# Tuning an antibody against an Acinetobacter hydrolase

Our target is ADP-ribosyl-(dinitrogen reductase) hydrolase from Acinetobacter, or possibly one domain of it. Our binder is an antibody Fv, a pair of heavy and light variable domains.

Here is the target: MDVEEPALKFVFSPKISTKLADENHNVSEQEVREAFFNSDGRSLIDPREKHKTNPPTLWFVSETNKGRILKVCYVFDGEHTVYVKTAYEATDNIIRIFEKYSN

Here is the starting design: VH: QVQLQQSGAELVRPGTSVKVSCKASGYIFIFAKTEWIKQRPGQGLEWIGVIQLFMGYTNYNEKFRVKATLTADKSSSTAYMQLSSLTSDDSAVYFCARGPLTYWGQGTLVTVSA VL: DIVMTQAAPSVPVTPGESVSISCRSSKSLVSSSGYNQLFWFLQRPGQSPQVLIYRASTRFSGVPDRFSGSGSGTAFTLRISRVEAEDVGVYYCMQSLELPFTFGSGTRLEIK

Predicted starting complex, target first:
């Protein structure tokens, strides 16, 4: 039987949608959804961003269904809504930092 | 500090149901996957299934698809597993764990006795 | 389902010595990202299992370096050097490539 709680809502503002599609990011909204689904639910606070948003900006590293490794940054409202702030291919250094601090 | 605190031991009769709870703390519960594992005395480990509220996701080992029902409550950060139509084969210790099986609860002994 | 095989049900060891525990899978555990999707757990008497190694060779945070994992594809080994009394328990491998995740039958480490 399935979970009865409401599913998560993803918000991509028009500005974020444009940013993700640009040549420097080249990440689709579907790839972001895949990364969330494939993650184990661990996230880190970005220390450079912790004073710029309330709630704070969080990030994680995860794979898309095709194996592309992304860093995803988002704000969560504490209930059901995720506001995506950015996403891009994770560097090896970002992956190492995530694994070191999220376990 | 990550903790998963499970409900206490259960002594139940065949043909009834039981519900085991797993209260999480030290992480954002709705983002994490909660997994359930069975261990019969003196025997190995069997993966039962997984629940994640974030994506509205459950998945079951087919062996347990009729036996077990996984639910969760966001407001209490508690995962639940209900076992139905109990038989002596269901007597075991049941664990919850935060995915990917990195932190485990202390286990809940379920004993099915006529 | 992927079958995980630990051929030795127990392994005796003298404290201070090294021991190896073997695990085989019925198919390759290498995922599309190139990692071997294999865990090693220790369950000490009366305790919950705890993760030692993931992705076949990566130690989980806080696990002493005398625990090491090796192998690839279908054959994997956990090596414990300088065995201590607290290492007594049952060691399980588990594949995380496909649902349902499946465990080996366990190898009990015994002090002789």

The site is largely hydrophobic. It brings together Leu8 on a loop, Phe36 and Phe37 on a helix, and the strand residues Tyr74 and Phe76, with charged residues such as Arg42 and Glu63 around them. Antibody residues carry H: or L: for their chain and are numbered sequentially, not by an antibody scheme; residues without a prefix are the target's.

Every structure and every change in binding here comes from computation, not measurement. We compare each variant with the best design so far, which we call the template.

## 1. H:Thr34Met and H:Thr58Ile

The H:Thr34Met, H:Thr58Ile variant shows essentially unchanged predicted binding. Position H:34, in CDR-H1, makes no lasting target contact either way. In CDR-H2, the threonine grazes Asp2, whereas the greasier isoleucine rests against Val3. H:Ala32 also picks up Asp40. These new contacts bring no clear net benefit, so the starting design remains our template.

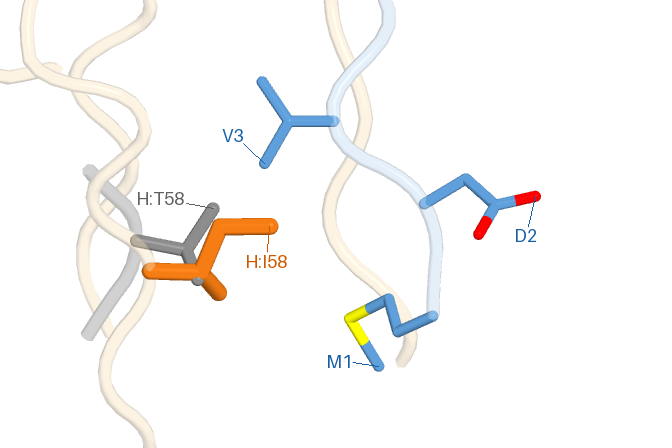
H:Thr58Ile beside Met1, Asp2 and Val3, with the old side chain in gray, the new one in orange and the target's residues in blue. In every panel, a dashed line is a polar contact in that particular model; the text goes by what most predictions agree on, which may be fewer bonds.

## 2. L:Ser33Leu

The L:Ser33Leu variant is predicted to leave the antibody less able to bind. The serine, in CDR-L1, just reaches Glu63. With leucine, the complex cannot be modelled reliably, so we have no new contacts to read. Plausibly, a bulky hydrocarbon is a poor neighbor for that carboxylate. We keep the serine.

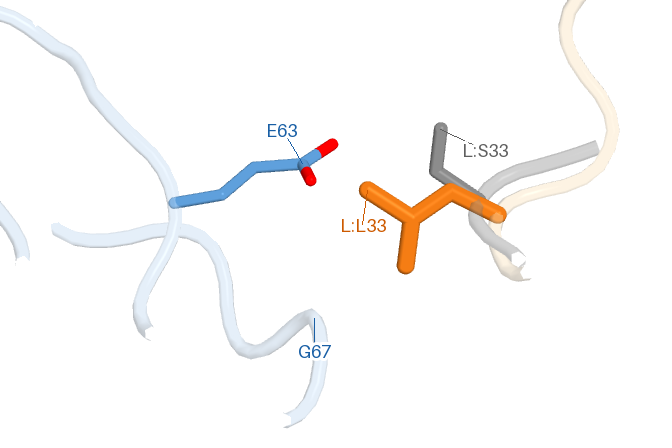
L:Ser33Leu near Glu63 and Gly67, with the variant laid onto the earlier design's pose.

## 3. L:Ser33Asp

The computed verdict on L:Ser33Asp is that binding worsens. Again the placement of the antibody is uncertain. Aspartate would bring a negative charge toward Glu63, but repulsion cannot explain the leucine result. A reading that fits both is that this spot prefers something small, polar and uncharged. The template stands.

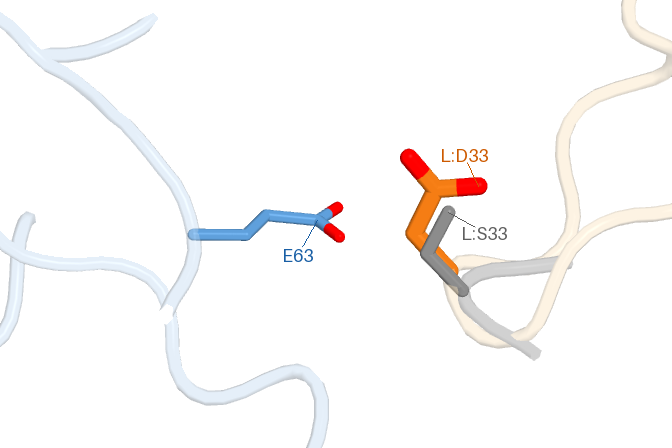
L:Ser33Asp near Glu63, with the variant laid onto the earlier design's pose.

## 4. H:Ile30Leu and H:Pro100Phe

As for H:Ile30Leu with H:Pro100Phe, the antibody ends up binding worse in the prediction. In the template, the CDR-H1 isoleucine lies against Phe76 and the CDR-H3 proline brushes Asp40. The variant has no dependable binding mode. Leucine's different branching might spoil the fit, or the new ring might crowd the Asp40 loop; we cannot separate the two, and we keep neither.

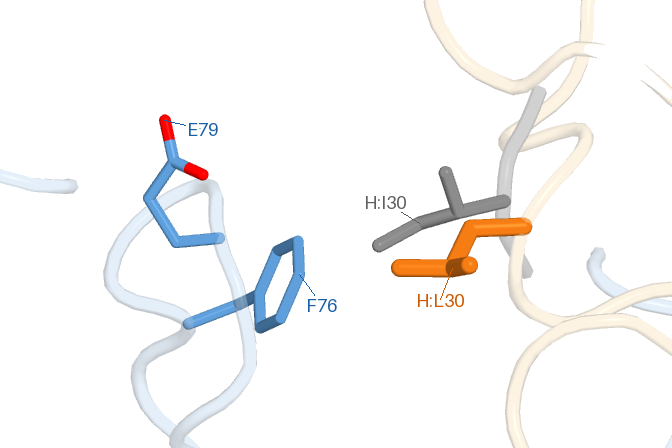
H:Ile30Leu next to Phe76 and Glu79.

## 5. H:Arg98Lys

Here's the takeaway for H:Arg98Lys: predicted binding deteriorates. The arginine, at the base of CDR-H3, leans on Arg42 despite their like charges. Lysine gains a hydrogen bond to the backbone of Asp40, but loses that packing while staying near the positive charge. Flat guanidinium groups can stack, which may be why arginine copes better here. The arginine stays.

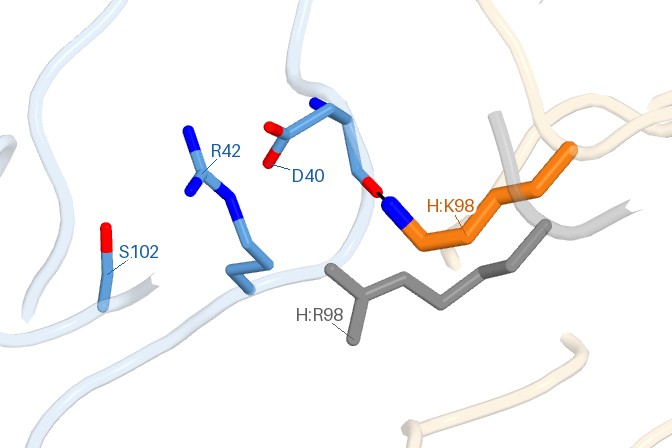
H:Arg98Lys among Asp40, Arg42 and Ser102.

## 6. H:Lys33Phe

Once H:Lys33Phe is made, the antibody is expected to grip the target far more loosely than the template does. The lysine, in CDR-H1, only skims Phe37, so we might imagine a second ring pairing with it. Yet no credible complex emerges. Perhaps this position needs lysine's flexibility or its polar tip. We discard the mutation.

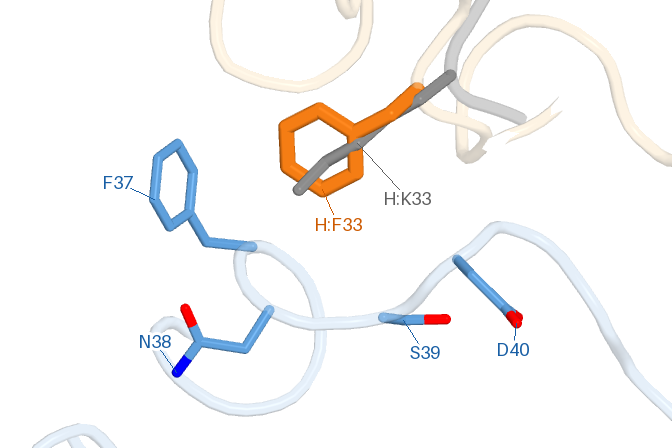
H:Lys33Phe beside Phe37, Asn38, Ser39 and Asp40.

## 7. H:Pro100Gly and H:Leu101His

The H:Pro100Gly, H:Leu101His variant shows improved predicted binding. Glycine gives up the proline's light touch on Asp40, and neither leucine nor histidine at H:101 holds a target contact. What appears is farther along, where H:Tyr103 settles against the target's Asn103. The effect may be indirect, through a reshaped CDR-H3, and we cannot credit either mutation alone. Both enter the template.

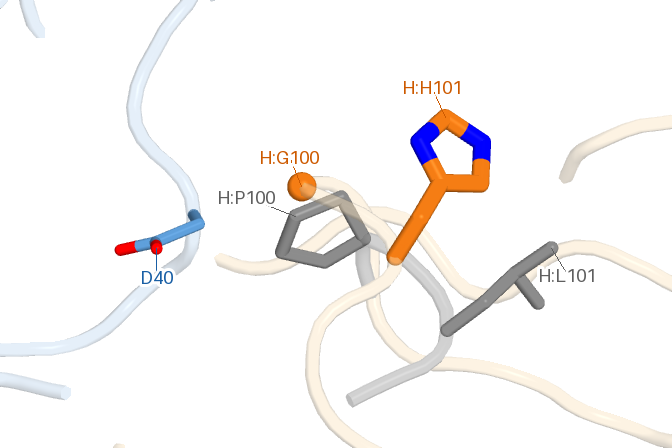
H:Pro100Gly and H:Leu101His, shown with Asp40.

## 8. H:Gly99Tyr and L:Tyr35Arg

The H:Gly99Tyr, L:Tyr35Arg variant is predicted to leave the antibody much less able to bind. Beforehand, the CDR-H3 glycine grazes Asp40 and the CDR-L1 tyrosine grazes Ile69. Afterward, the pose is too uncertain to interpret. A ring may not fit where there was no side chain, or a charge may be unwelcome beside Ile69. Both mutations are dropped.

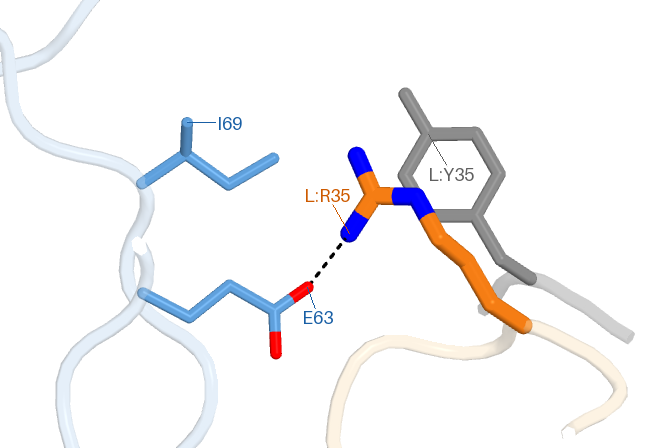
L:Tyr35Arg near Glu63 and Ile69.

## 9. H:Phe54Leu

The computed verdict on H:Phe54Leu is that binding improves. This CDR-H2 residue forms a backbone-to-backbone hydrogen bond with Leu8, while its ring contacts Leu8, Phe36 and Phe37. Leucine keeps the bond and the packing with Leu8 and Phe36, but trades Phe37 for Phe10. A smaller, branched side chain seems to nest better among these hydrophobic groups. We carry it forward.

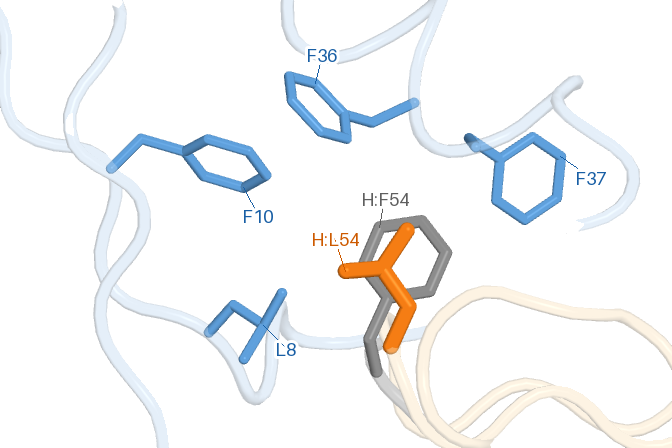
H:Phe54Leu among Leu8, Phe10, Phe36 and Phe37.

## 10. H:Ile28Asn and L:Leu99Pro

As for H:Ile28Asn with L:Leu99Pro, the antibody ends up binding better in the prediction. The CDR-H1 isoleucine packs against Phe76, whereas asparagine only brushes Phe76 and Gly41. Position L:99, in CDR-L3, has no lasting contact before or after. Elsewhere, H:Phe31 exchanges Leu8 for Phe36, and L:Tyr54 loses a hydrogen bond to Glu99. These contacts do not clearly explain the gain, or which mutation supplies it. Both join the template.

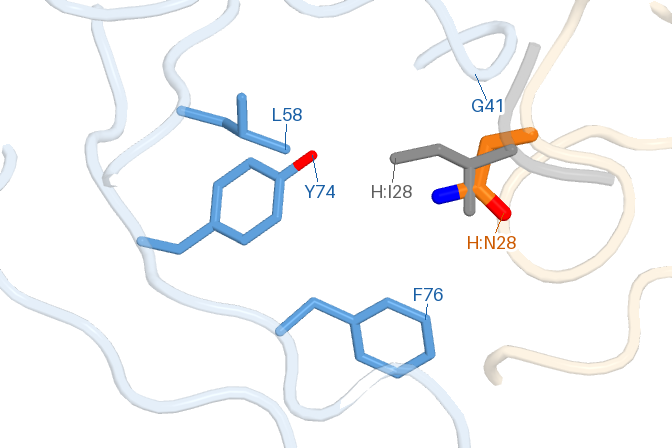
H:Ile28Asn with Gly41, Leu58, Tyr74 and Phe76.

## 11. H:Phe31Tyr and H:Gly99Thr

Here's the takeaway for H:Phe31Tyr with H:Gly99Thr: predicted binding deteriorates sharply. H:Phe31, in CDR-H1, sits among Phe36, Tyr74, Phe76 and Val82, while H:Gly99 skims Asp40. The variant cannot be placed with confidence. Burying a hydroxyl in that hydrophobic cluster could be costly, but this is also our second large loss involving H:Gly99, so either mutation could be responsible. We keep neither.

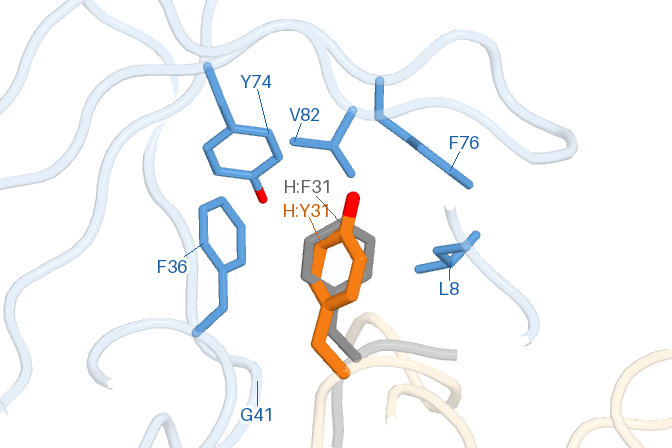
H:Phe31Tyr with Leu8, Phe36, Tyr74, Phe76 and Val82.

## 12. H:Gly56Arg

Once H:Gly56Arg is made, the antibody is expected to hold the target more loosely than the template does. The CDR-H2 glycine is in faint contact with Glu5 and Ala7. Arginine lies along Glu5, Pro6 and Ala7 and hydrogen-bonds to the Glu5 backbone, and the framework residue H:Lys74 also reaches Glu5. So we have more contact and a poorer result, which the contacts cannot explain. Possibly the loop needs glycine's backbone freedom. The glycine stays.

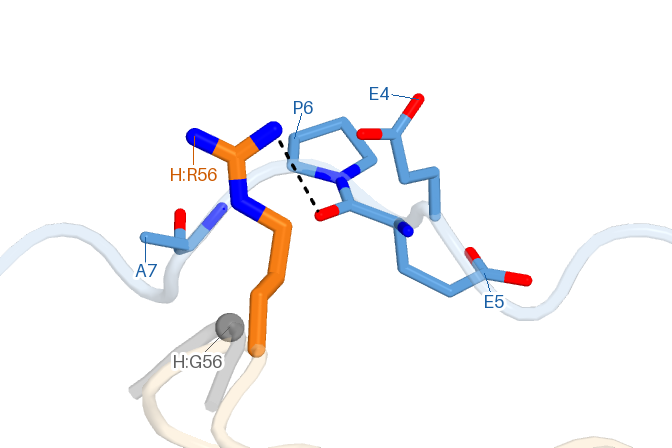
H:Gly56Arg alongside Glu4, Glu5, Pro6 and Ala7.

## 13. H:Phe31Leu and L:Ser33Arg

The H:Phe31Leu, L:Ser33Arg variant shows greatly reduced predicted binding. In the current template, L:Ser33 hydrogen-bonds to Glu63 and sits against Gly67, and H:Phe31 occupies its hydrophobic cluster. No trustworthy complex survives the changes. Leucine may underfill the ring's space, and arginine, though opposite in charge to Glu63, may be too large for the serine's place. Neither is tested alone, and neither is kept.

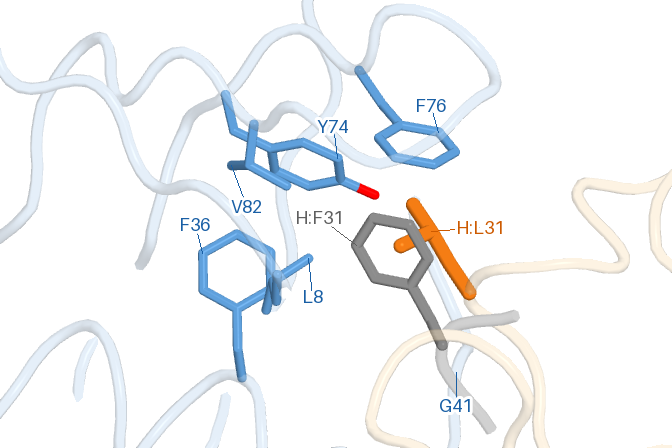
H:Phe31Leu with Leu8, Phe36, Tyr74, Phe76 and Val82.

## 14. H:Phe31Leu and H:Lys33Leu

The H:Phe31Leu, H:Lys33Leu variant is predicted to leave the antibody far less able to bind. In the template, H:Lys33 now rests on Phe37 and hydrogen-bonds to its backbone. The variant's pose is unresolved. Like phenylalanine earlier, leucine lacks the lysine's polar tip, which may matter, though the loss of the H:Phe31 ring confounds the comparison. The template is unchanged.

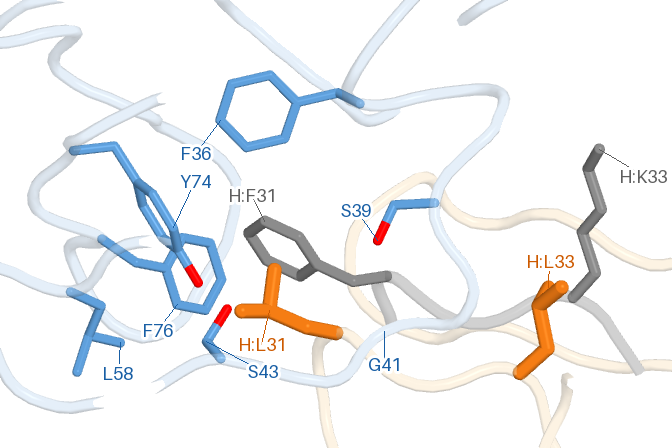
H:Phe31Leu and H:Lys33Leu with Phe36, Ser39, Gly41, Tyr74 and Phe76.

## 15. H:Tyr27His and H:Gly56Phe

The computed verdict on H:Tyr27His with H:Gly56Phe is that binding becomes much worse. H:Tyr27, in CDR-H1, has no regular target contact, and H:Gly56 grazes Glu5 and Ala7. The variant yields no reliable pose. That fits a need for glycine at H:56, as the arginine suggested, but histidine could also be unsettling CDR-H1. We keep neither.

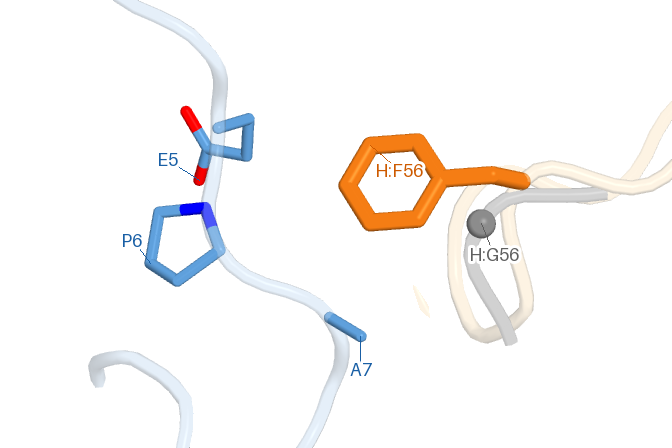
H:Gly56Phe alongside Glu5, Pro6 and Ala7.

## What this target wants

Our best design is variant 10, which carries H:Ile28Asn, H:Phe54Leu, H:Pro100Gly, H:Leu101His and L:Leu99Pro. It is predicted to bind far better than the start, although confidence in its modelled interface is only moderate.

Here is its sequence: VH: QVQLQQSGAELVRPGTSVKVSCKASGYNFIFAKTEWIKQRPGQGLEWIGVIQLLMGYTNYNEKFRVKATLTADKSSSTAYMQLSSLTSDDSAVYFCARGGHTYWGQGTLVTVSA VL: DIVMTQAAPSVPVTPGESVSISCRSSKSLVSSSGYNQLFWFLQRPGQSPQVLIYRASTRFSGVPDRFSGSGSGTAFTLRISRVEAEDVGVYYCMQSLEPPFTFGSGTRLEIK

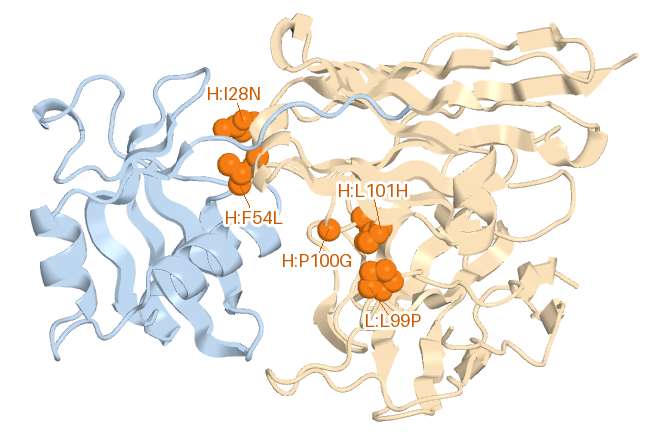
The whole final complex, with the target in pale blue, the antibody in pale orange and the side chains that differ from the start as orange spheres.

The predictions favor a hydrophobic center supplied by CDR-H1 and CDR-H2. H:Ile30 meets Leu8 and Phe76, while H:Phe31 sits among Phe36, Tyr74, Phe76 and Val82. Every variant replacing either one fares worse, though always with a second mutation present. At H:54, leucine is preferred to phenylalanine and keeps the backbone bond to Leu8. H:Met55 and H:Tyr57 cover Phe37.

Around that center, the predictions favor particular polar groups. H:Lys33 and H:Gln52 bond to the Phe37 backbone, and H:Lys74 to that of Glu79. Near Arg42, arginine at H:98 does better than lysine. On the light chain, a small, neutral serine at L:33 suits Glu63, which also forms a salt bridge with L:Arg55.

Finally, the predictions argue against hydrophobic replacements for H:Lys33, larger or charged residues at L:33, and bulk at H:Gly56 and, less certainly, H:Gly99. They favor the H:Gly100 and H:His101 pair, though neither holds a target contact. On this surface, a good fit appears to matter more than added contact.